Designing an antibody Fv against an ArsR family regulator from Herbaspirillum

The most distinctive residue of this site is a loop histidine, flanked by an isoleucine and a strand carrying glutamine and phenylalanine. Nearby helices add a largely polar surface. The target is an ArsR family transcriptional regulator from Herbaspirillum, possibly just one domain of it. All structures here are models, and the binding effects estimated from them have not been tested experimentally.

Target: MKRDKALMTDILTTLSTFGTSYGDIEKIQTNLTTQNTPPELIQHHLRLLHDRGLVAVDIHQFWRLTDQGYDVVESGGNLGDAPSDATRKARGFDN

Starting Fv: VH: QVQLQQSGAELVKPGASVKLSCKASGYTLTNNYMNWVRQRPEQGLEWIGWIYFENGETQYNEKFKGKATLTTDTSSSTAYMQLSRLTSEDSAVYFCARGLSFLTFRYWGQGTLVTVSA VL: DIVMTQSPATLSVTPGDRVSLSCRASQSIDDELHWYQQKSHESPRLLIKYASTLQSGIPSRFSGSGSGSDFTLSINSVEPEDVGVYYCQNRNVESVTFGAGTKLELK

This is the structural model for those sequences.
Amino acid sequence: MKRDKALMTDILTTLSTFGTSYGDIEKIQTNLTTQNTPPELIQHHLRLLHDRGLVAVDIHQFWRLTDQGYDVVESGGNLGDAPSDATRKARGFDN
Amino acid sequence: QVQLQQSGAELVKPGASVKLSCKASGYTLTNNYMNWVRQRPEQGLEWIGWIYFENGETQYNEKFKGKATLTTDTSSSTAYMQLSRLTSEDSAVYFCARGLSFLTFRYWGQGTLVTVSA
Amino acid sequence: DIVMTQSPATLSVTPGDRVSLSCRASQSIDDELHWYQQKSHESPRLLIKYASTLQSGIPSRFSGSGSGSDFTLSINSVEPEDVGVYYCQNRNVESVTFGAGTKLELK
């Protein structure tokens, strides 16, 4: 599956709207801007967001924003680049 | 297409046990919870409990602890519910149900009628 | 446990009527409420998820509203095929409880 940064941002924004502060894949699917996004695609992007430390998940597969995830939503959804460790060290700056 | 196929009707005597099955087909399993729901004649829906396929972890409605025992066979994608020490109060239709995620019952089996009669 | 109280127990209607079914939770469940329809001799069917979101394939005459502890299922113009029992369900991560149901029948 390909990485879709717009979907990653839509997932973060969607999670930020839940009154319970968490949601599972079906609740996320229901509330995404794009209707009927395949659940497998949502799961893939949740894992990518988790890799970035922007979401956390519990044993029942309920997802929530981390503090860093809220920072992204509050900045207007700017994910920035996700460079390799070598590239990140060499640059020394954020995008 | 997701399908939940349940075992056939059971006619049993008081004090017996019965083991019901629910076979899932038609999707790649992620968040693999199977829920069970009882409906007694002319009554509403009662949640019995859930089981997670991969590790067999369960949670039961307190009302059904000691009555129902949930198990799975991951290789056949089948969930089982054993009902113990049956009485006439256990006569009901028993459904299995699940969704794409936890505790949303988008898919339902056809139900299994259990009749407990002397 | 969270108690779900549905009212009325039975609602007799004429095709074309606008109807509303009530579901109340004993404590706040935010929007974690689903509605199901069960027709005679059938398994339940998911109608509304998360209080207000219509499940795919469900006719647009059905709608849901509410949050917190007071929820409503509405049918804009009842059709004969809508006869059945309607259940609400909390989806709180700690427990699952169904309401006792509202039976919708024709006069």

Numbering runs sequentially along each chain, and antibody residues are marked heavy or light. Each mutant is compared with the template, meaning the best design so far. The starting Fv cannot be placed reliably on the target.

1. Heavy F102H is predicted to improve binding. The Fv now settles into a defined position, with this CDR-H3 histidine against target H60 and F62. A smaller, more polar ring may suit that partly polar patch, though there are no reliable earlier contacts to compare. This mutant becomes the template.

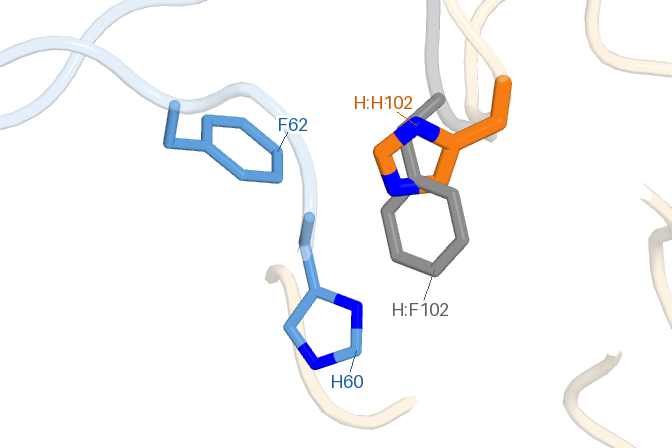
Heavy F102H beside target H60 and F62, with the old side chain in gray, the new one in orange and target residues in blue. These views use one predicted model apiece and draw its polar contacts as dashes; the text follows the consensus of the predictions, so the two can differ.

2. Heavy E57L/L100F with light R91Y is expected to be a stronger binder. In CDR-H2, heavy L57 rests on target I59, a hydrophobic partner the glutamate only grazed. Heavy F100 covers target E26, Q29 and P39 as the leucine did, minus a backbone hydrogen bond to E26. Light Y91 gives up the arginine's salt bridge to target D24, and light E32 loses its own to target K27. Better nonpolar packing may outweigh those losses, but no one replacement can take the credit. All three carry forward.

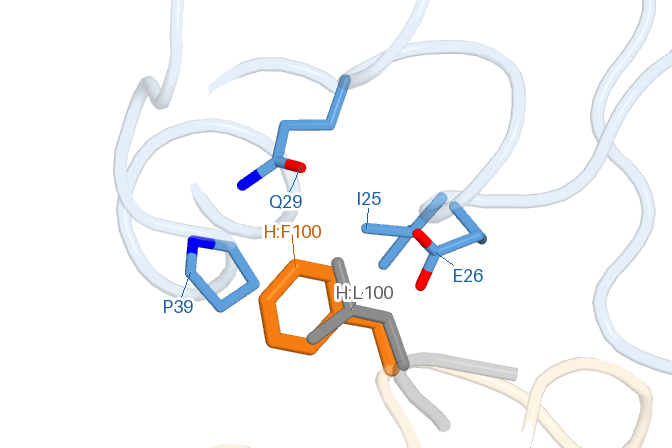
Heavy L100F with target I25, E26, Q29 and P39.

3. Heavy L29N/T30Q/F100N is predicted to impair binding severely. In the template, heavy L29 lies against target Q43, heavy T30 brushes it, and heavy F100 covers target E26, Q29 and P39. The mutant no longer docks convincingly. Trading two hydrophobic side chains for small amides is a plausible cause, although the effects cannot be separated.

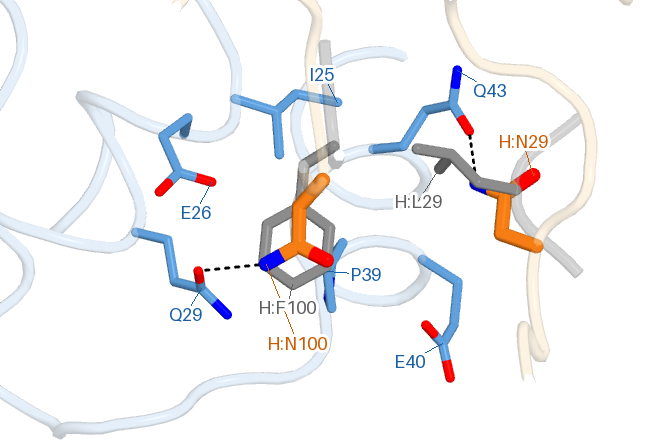
Heavy F100N and L29N with target I25, E26, Q29, P39, E40 and Q43.

4. Heavy N55L is expected to give a weaker binder. Neither side chain makes lasting contact with the target, and elsewhere light V93 takes over from light E94 against target H60. The contacts do not explain the loss.

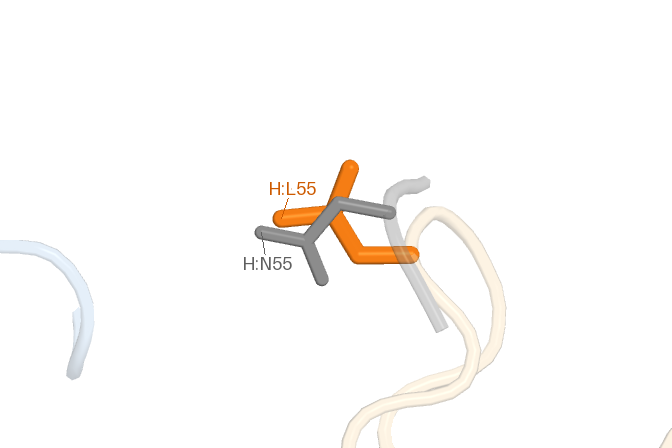
Heavy N55L, with no target residue close enough to be drawn.

5. With heavy L29S, binding is predicted to suffer. The serine reaches target E40 and hydrogen bonds to it, but the leucine's contact with target Q43 goes, as does that of light E94 with target H60. The new bond apparently cannot make up for the leucine's bulk in CDR-H1.

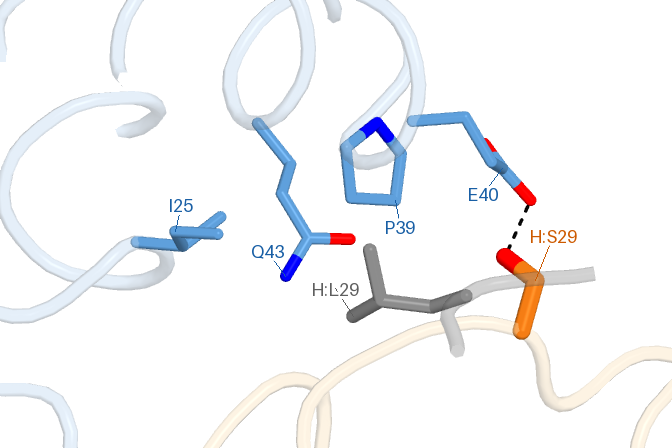
Heavy L29S with target I25, P39, E40 and Q43.

6. Heavy R106A is expected to be a far weaker binder. The arginine lies along target E26, forms a salt bridge with it and hydrogen bonds to target Q29. Alanine can do none of this, and the Fv loses its defined position, suggesting that this CDR-H3 residue is an anchor.

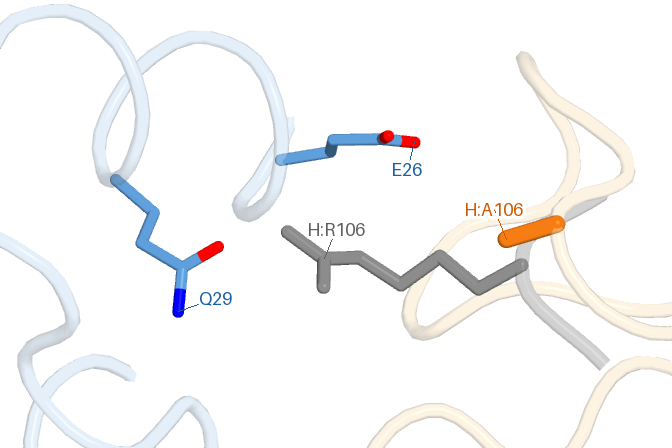
Heavy R106A with target E26 and Q29.

7. Heavy N31S is predicted to impair binding. The asparagine has no persistent target contact in this template, and the serine only skims target Q43. Light E32 regains its salt bridge to target K27 while light E94 leaves target H60. These shifts offer no clear explanation.

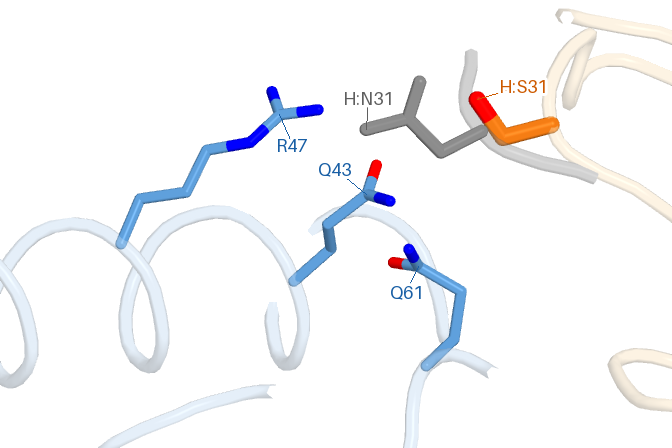
Heavy N31S with target Q43, R47 and Q61.

8. A much weaker binder is expected from heavy S101P. The serine sits against target D24 and hydrogen bonds to it, whereas the mutant has no dependable binding geometry. Proline lacks both a hydroxyl and a backbone NH to offer the carboxylate, and it may also distort CDR-H3.

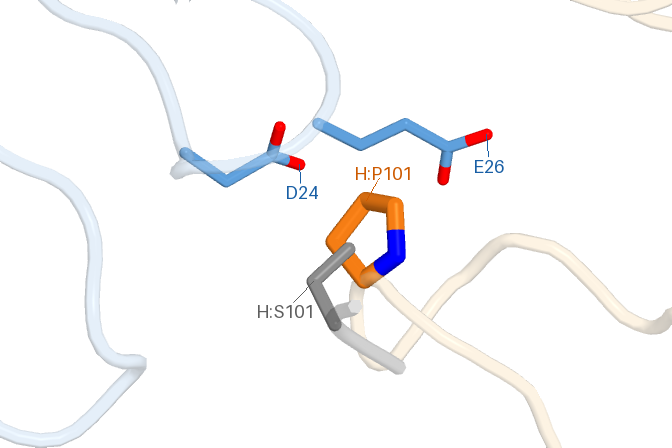
Heavy S101P with target D24 and E26.

9. Heavy Y33A/F100L/L103P is predicted to impair binding. Heavy A33 drops the tyrosine's hydrogen bond to the target H60 backbone and its contact with target Q61, though heavy Y52 and N31 pick up those roles. Heavy L100 keeps target E26 and P39 but misses Q29, and heavy P103 loses the leucine's contact with target F62. Heavy S101 also leaves target D24, and heavy W50 leaves target H60. The losses are too widespread to blame on one replacement.

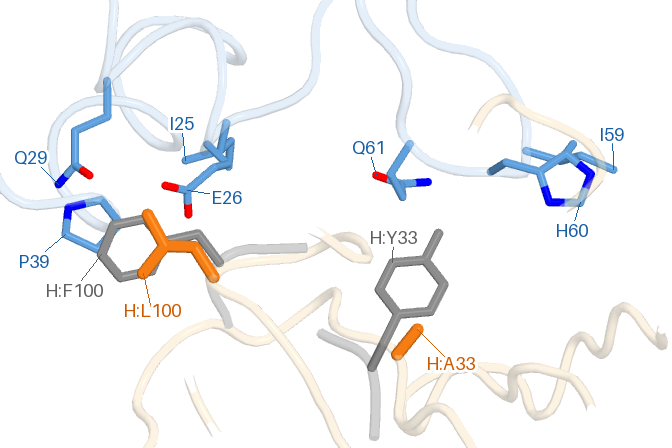
Heavy F100L and Y33A with target I25, E26, Q29, P39, I59, H60 and Q61.

10. Heavy Y33A alone is predicted to improve binding. The tyrosine's contacts again pass to neighbors: heavy Y52 bonds to the target H60 backbone, and heavy N31 meets target Q61. Heavy T30 adds a backbone hydrogen bond to target Q43. Removing the bulky ring may let these loops sit closer. Light E94 leaves target H60 here too, so that contact looks dispensable. This is the new template, and the previous mutant's loss probably came from its CDR-H3 replacements.

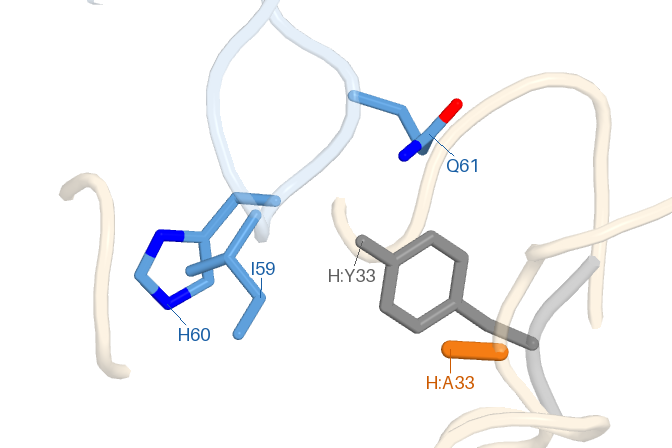
Heavy Y33A with target I59, H60 and Q61.

11. Heavy F100L is expected to weaken binding sharply. The phenylalanine now spans target I25, E26, Q29 and P39, while leucine reaches only E26 and P39, adding a backbone hydrogen bond to E26. The light chain gains contacts with target D24, K27 and T30, but heavy T28, L29 and T30 lose theirs with target E40 and Q43. The large ring seems to fill this patch in a way that keeps CDR-H1 engaged.

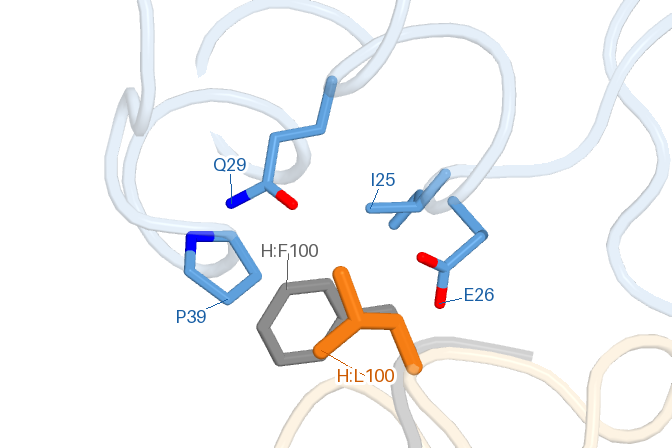
Heavy F100L with target I25, E26, Q29 and P39.

12. For heavy L57M/R106F with light T53I, the prediction is a far weaker binder. The template has heavy L57 on target I59, heavy R106 bonded to target E26 and Q29, and light T53 on target T30. The mutant cannot be placed with confidence. Given the alanine result, losing the arginine is the likeliest cause, though the other replacements may contribute.

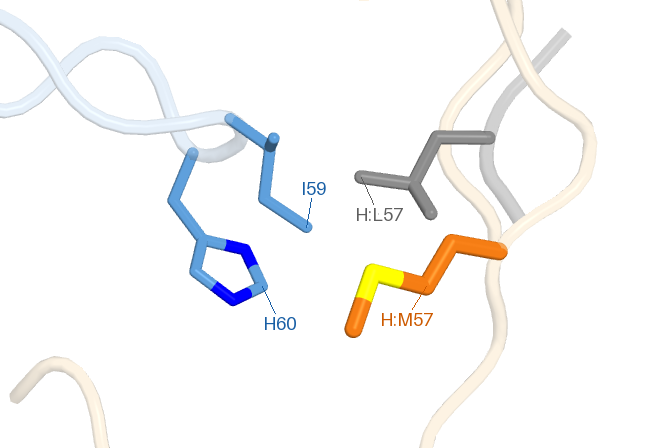
Heavy L57M with target I59 and H60.

13. Heavy F100T is predicted to impair binding greatly. No reliable complex emerges once the ring covering target I25, E26, Q29 and P39 is gone. Threonine is probably too short and polar to bridge that patch.

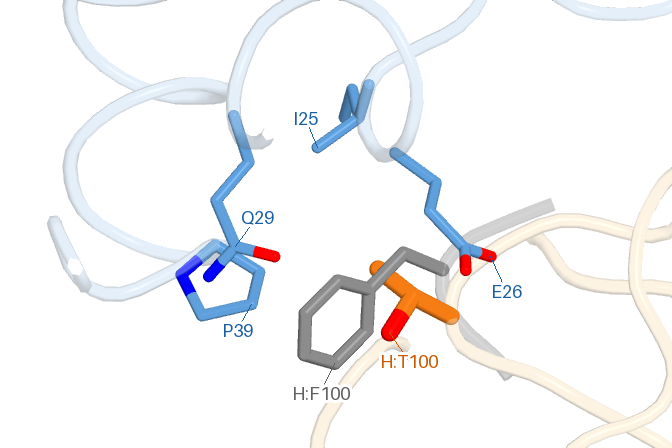
Heavy F100T with target I25, E26, Q29 and P39.

14. Heavy R106A, now on the template carrying heavy A33, is again expected to be a much weaker binder. Without the salt bridge to target E26 and the hydrogen bond to target Q29, the docking is once more uncertain. The gain from heavy Y33A apparently cannot cover for the arginine.

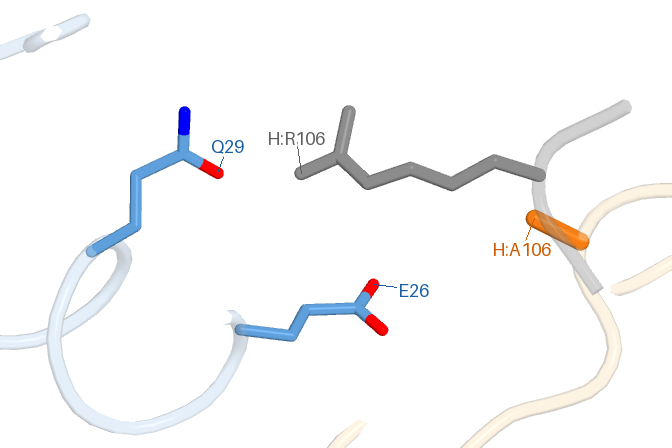
Heavy R106A with target E26 and Q29.

15. Heavy Y52F is expected to give a stronger binder. The ring stays against target H60, while the hydrogen bond to that residue's backbone disappears. Burying the hydroxyl may have cost more than its bond returned, although the contacts alone do not explain the gain. The template takes on this replacement.

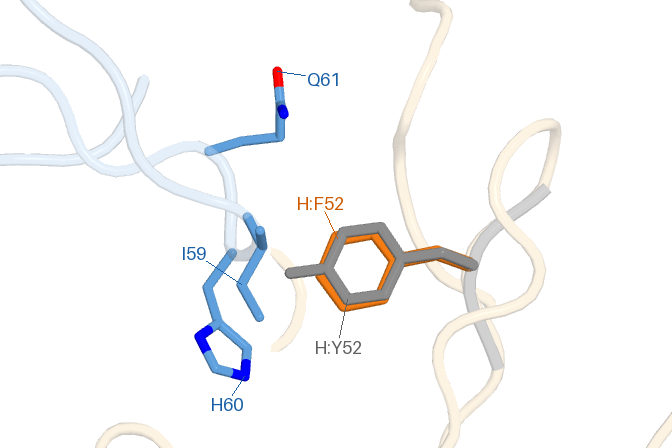
Heavy Y52F with target I59, H60 and Q61.

16. Heavy L29F/F100H with light V93I is predicted to impair binding substantially. Heavy F29 adds target I25 and E40 to the leucine's P39 and Q43. Heavy H100 gains a backbone hydrogen bond to target E26 but, like leucine there, misses I25 and Q29. Light I93 keeps target H60 and loses F62. Despite new polar contacts elsewhere, heavy T28 leaves target E40, and heavy T30 loses its bonds to target Q43 and R47. The pattern resembles heavy F100L, pointing to that position without isolating it.

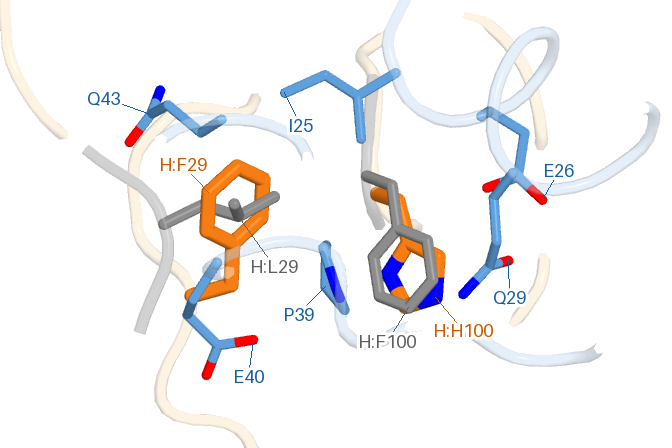
Heavy F100H and L29F with target I25, E26, Q29, P39, E40 and Q43.

The best design overall is mutant 15, carrying heavy Y33A/Y52F/E57L/L100F/F102H and light R91Y. It has a confidently modeled interface and is predicted to bind far better than the starting Fv.

Final Fv: VH: QVQLQQSGAELVKPGASVKLSCKASGYTLTNNAMNWVRQRPEQGLEWIGWIFFENGLTQYNEKFKGKATLTTDTSSSTAYMQLSRLTSEDSAVYFCARGFSHLTFRYWGQGTLVTVSA VL: DIVMTQSPATLSVTPGDRVSLSCRASQSIDDELHWYQQKSHESPRLLIKYASTLQSGIPSRFSGSGSGSDFTLSINSVEPEDVGVYYCQNYNVESVTFGAGTKLELK

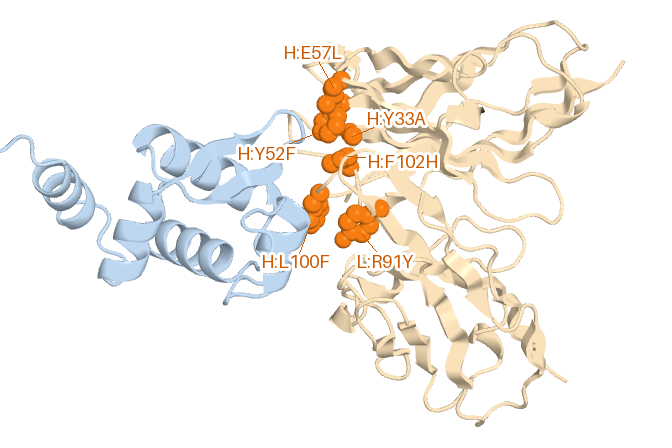
The final complex, with the target in pale blue, the Fv in pale orange and side chains that differ from the start as orange spheres.

On the target's helical side, the predictions favor phenylalanine at heavy 100 across target I25, E26, Q29 and P39, arginine at heavy 106 for target E26 and Q29, and serine at heavy 101 for target D24. Light K49 adds another salt bridge to target E26, with light Y50 and T53 lying against the same helix. Heavy L29 supplies hydrophobic bulk at target P39 and Q43, between threonines that hydrogen bond to target E40, Q43 and R47.

Around target I59, H60 and F62, the models favor rings and nonpolar side chains: heavy W50, F52, L57 and H102, plus light V93, with a small alanine at heavy 33. They argue against shrinking heavy 29 or 100, removing the arginine at heavy 106, putting proline at heavy 101, and swapping heavy N31 for serine or heavy N55 for leucine. An extra hydrogen bond or salt bridge is not expected to compensate for lost packing at heavy 100.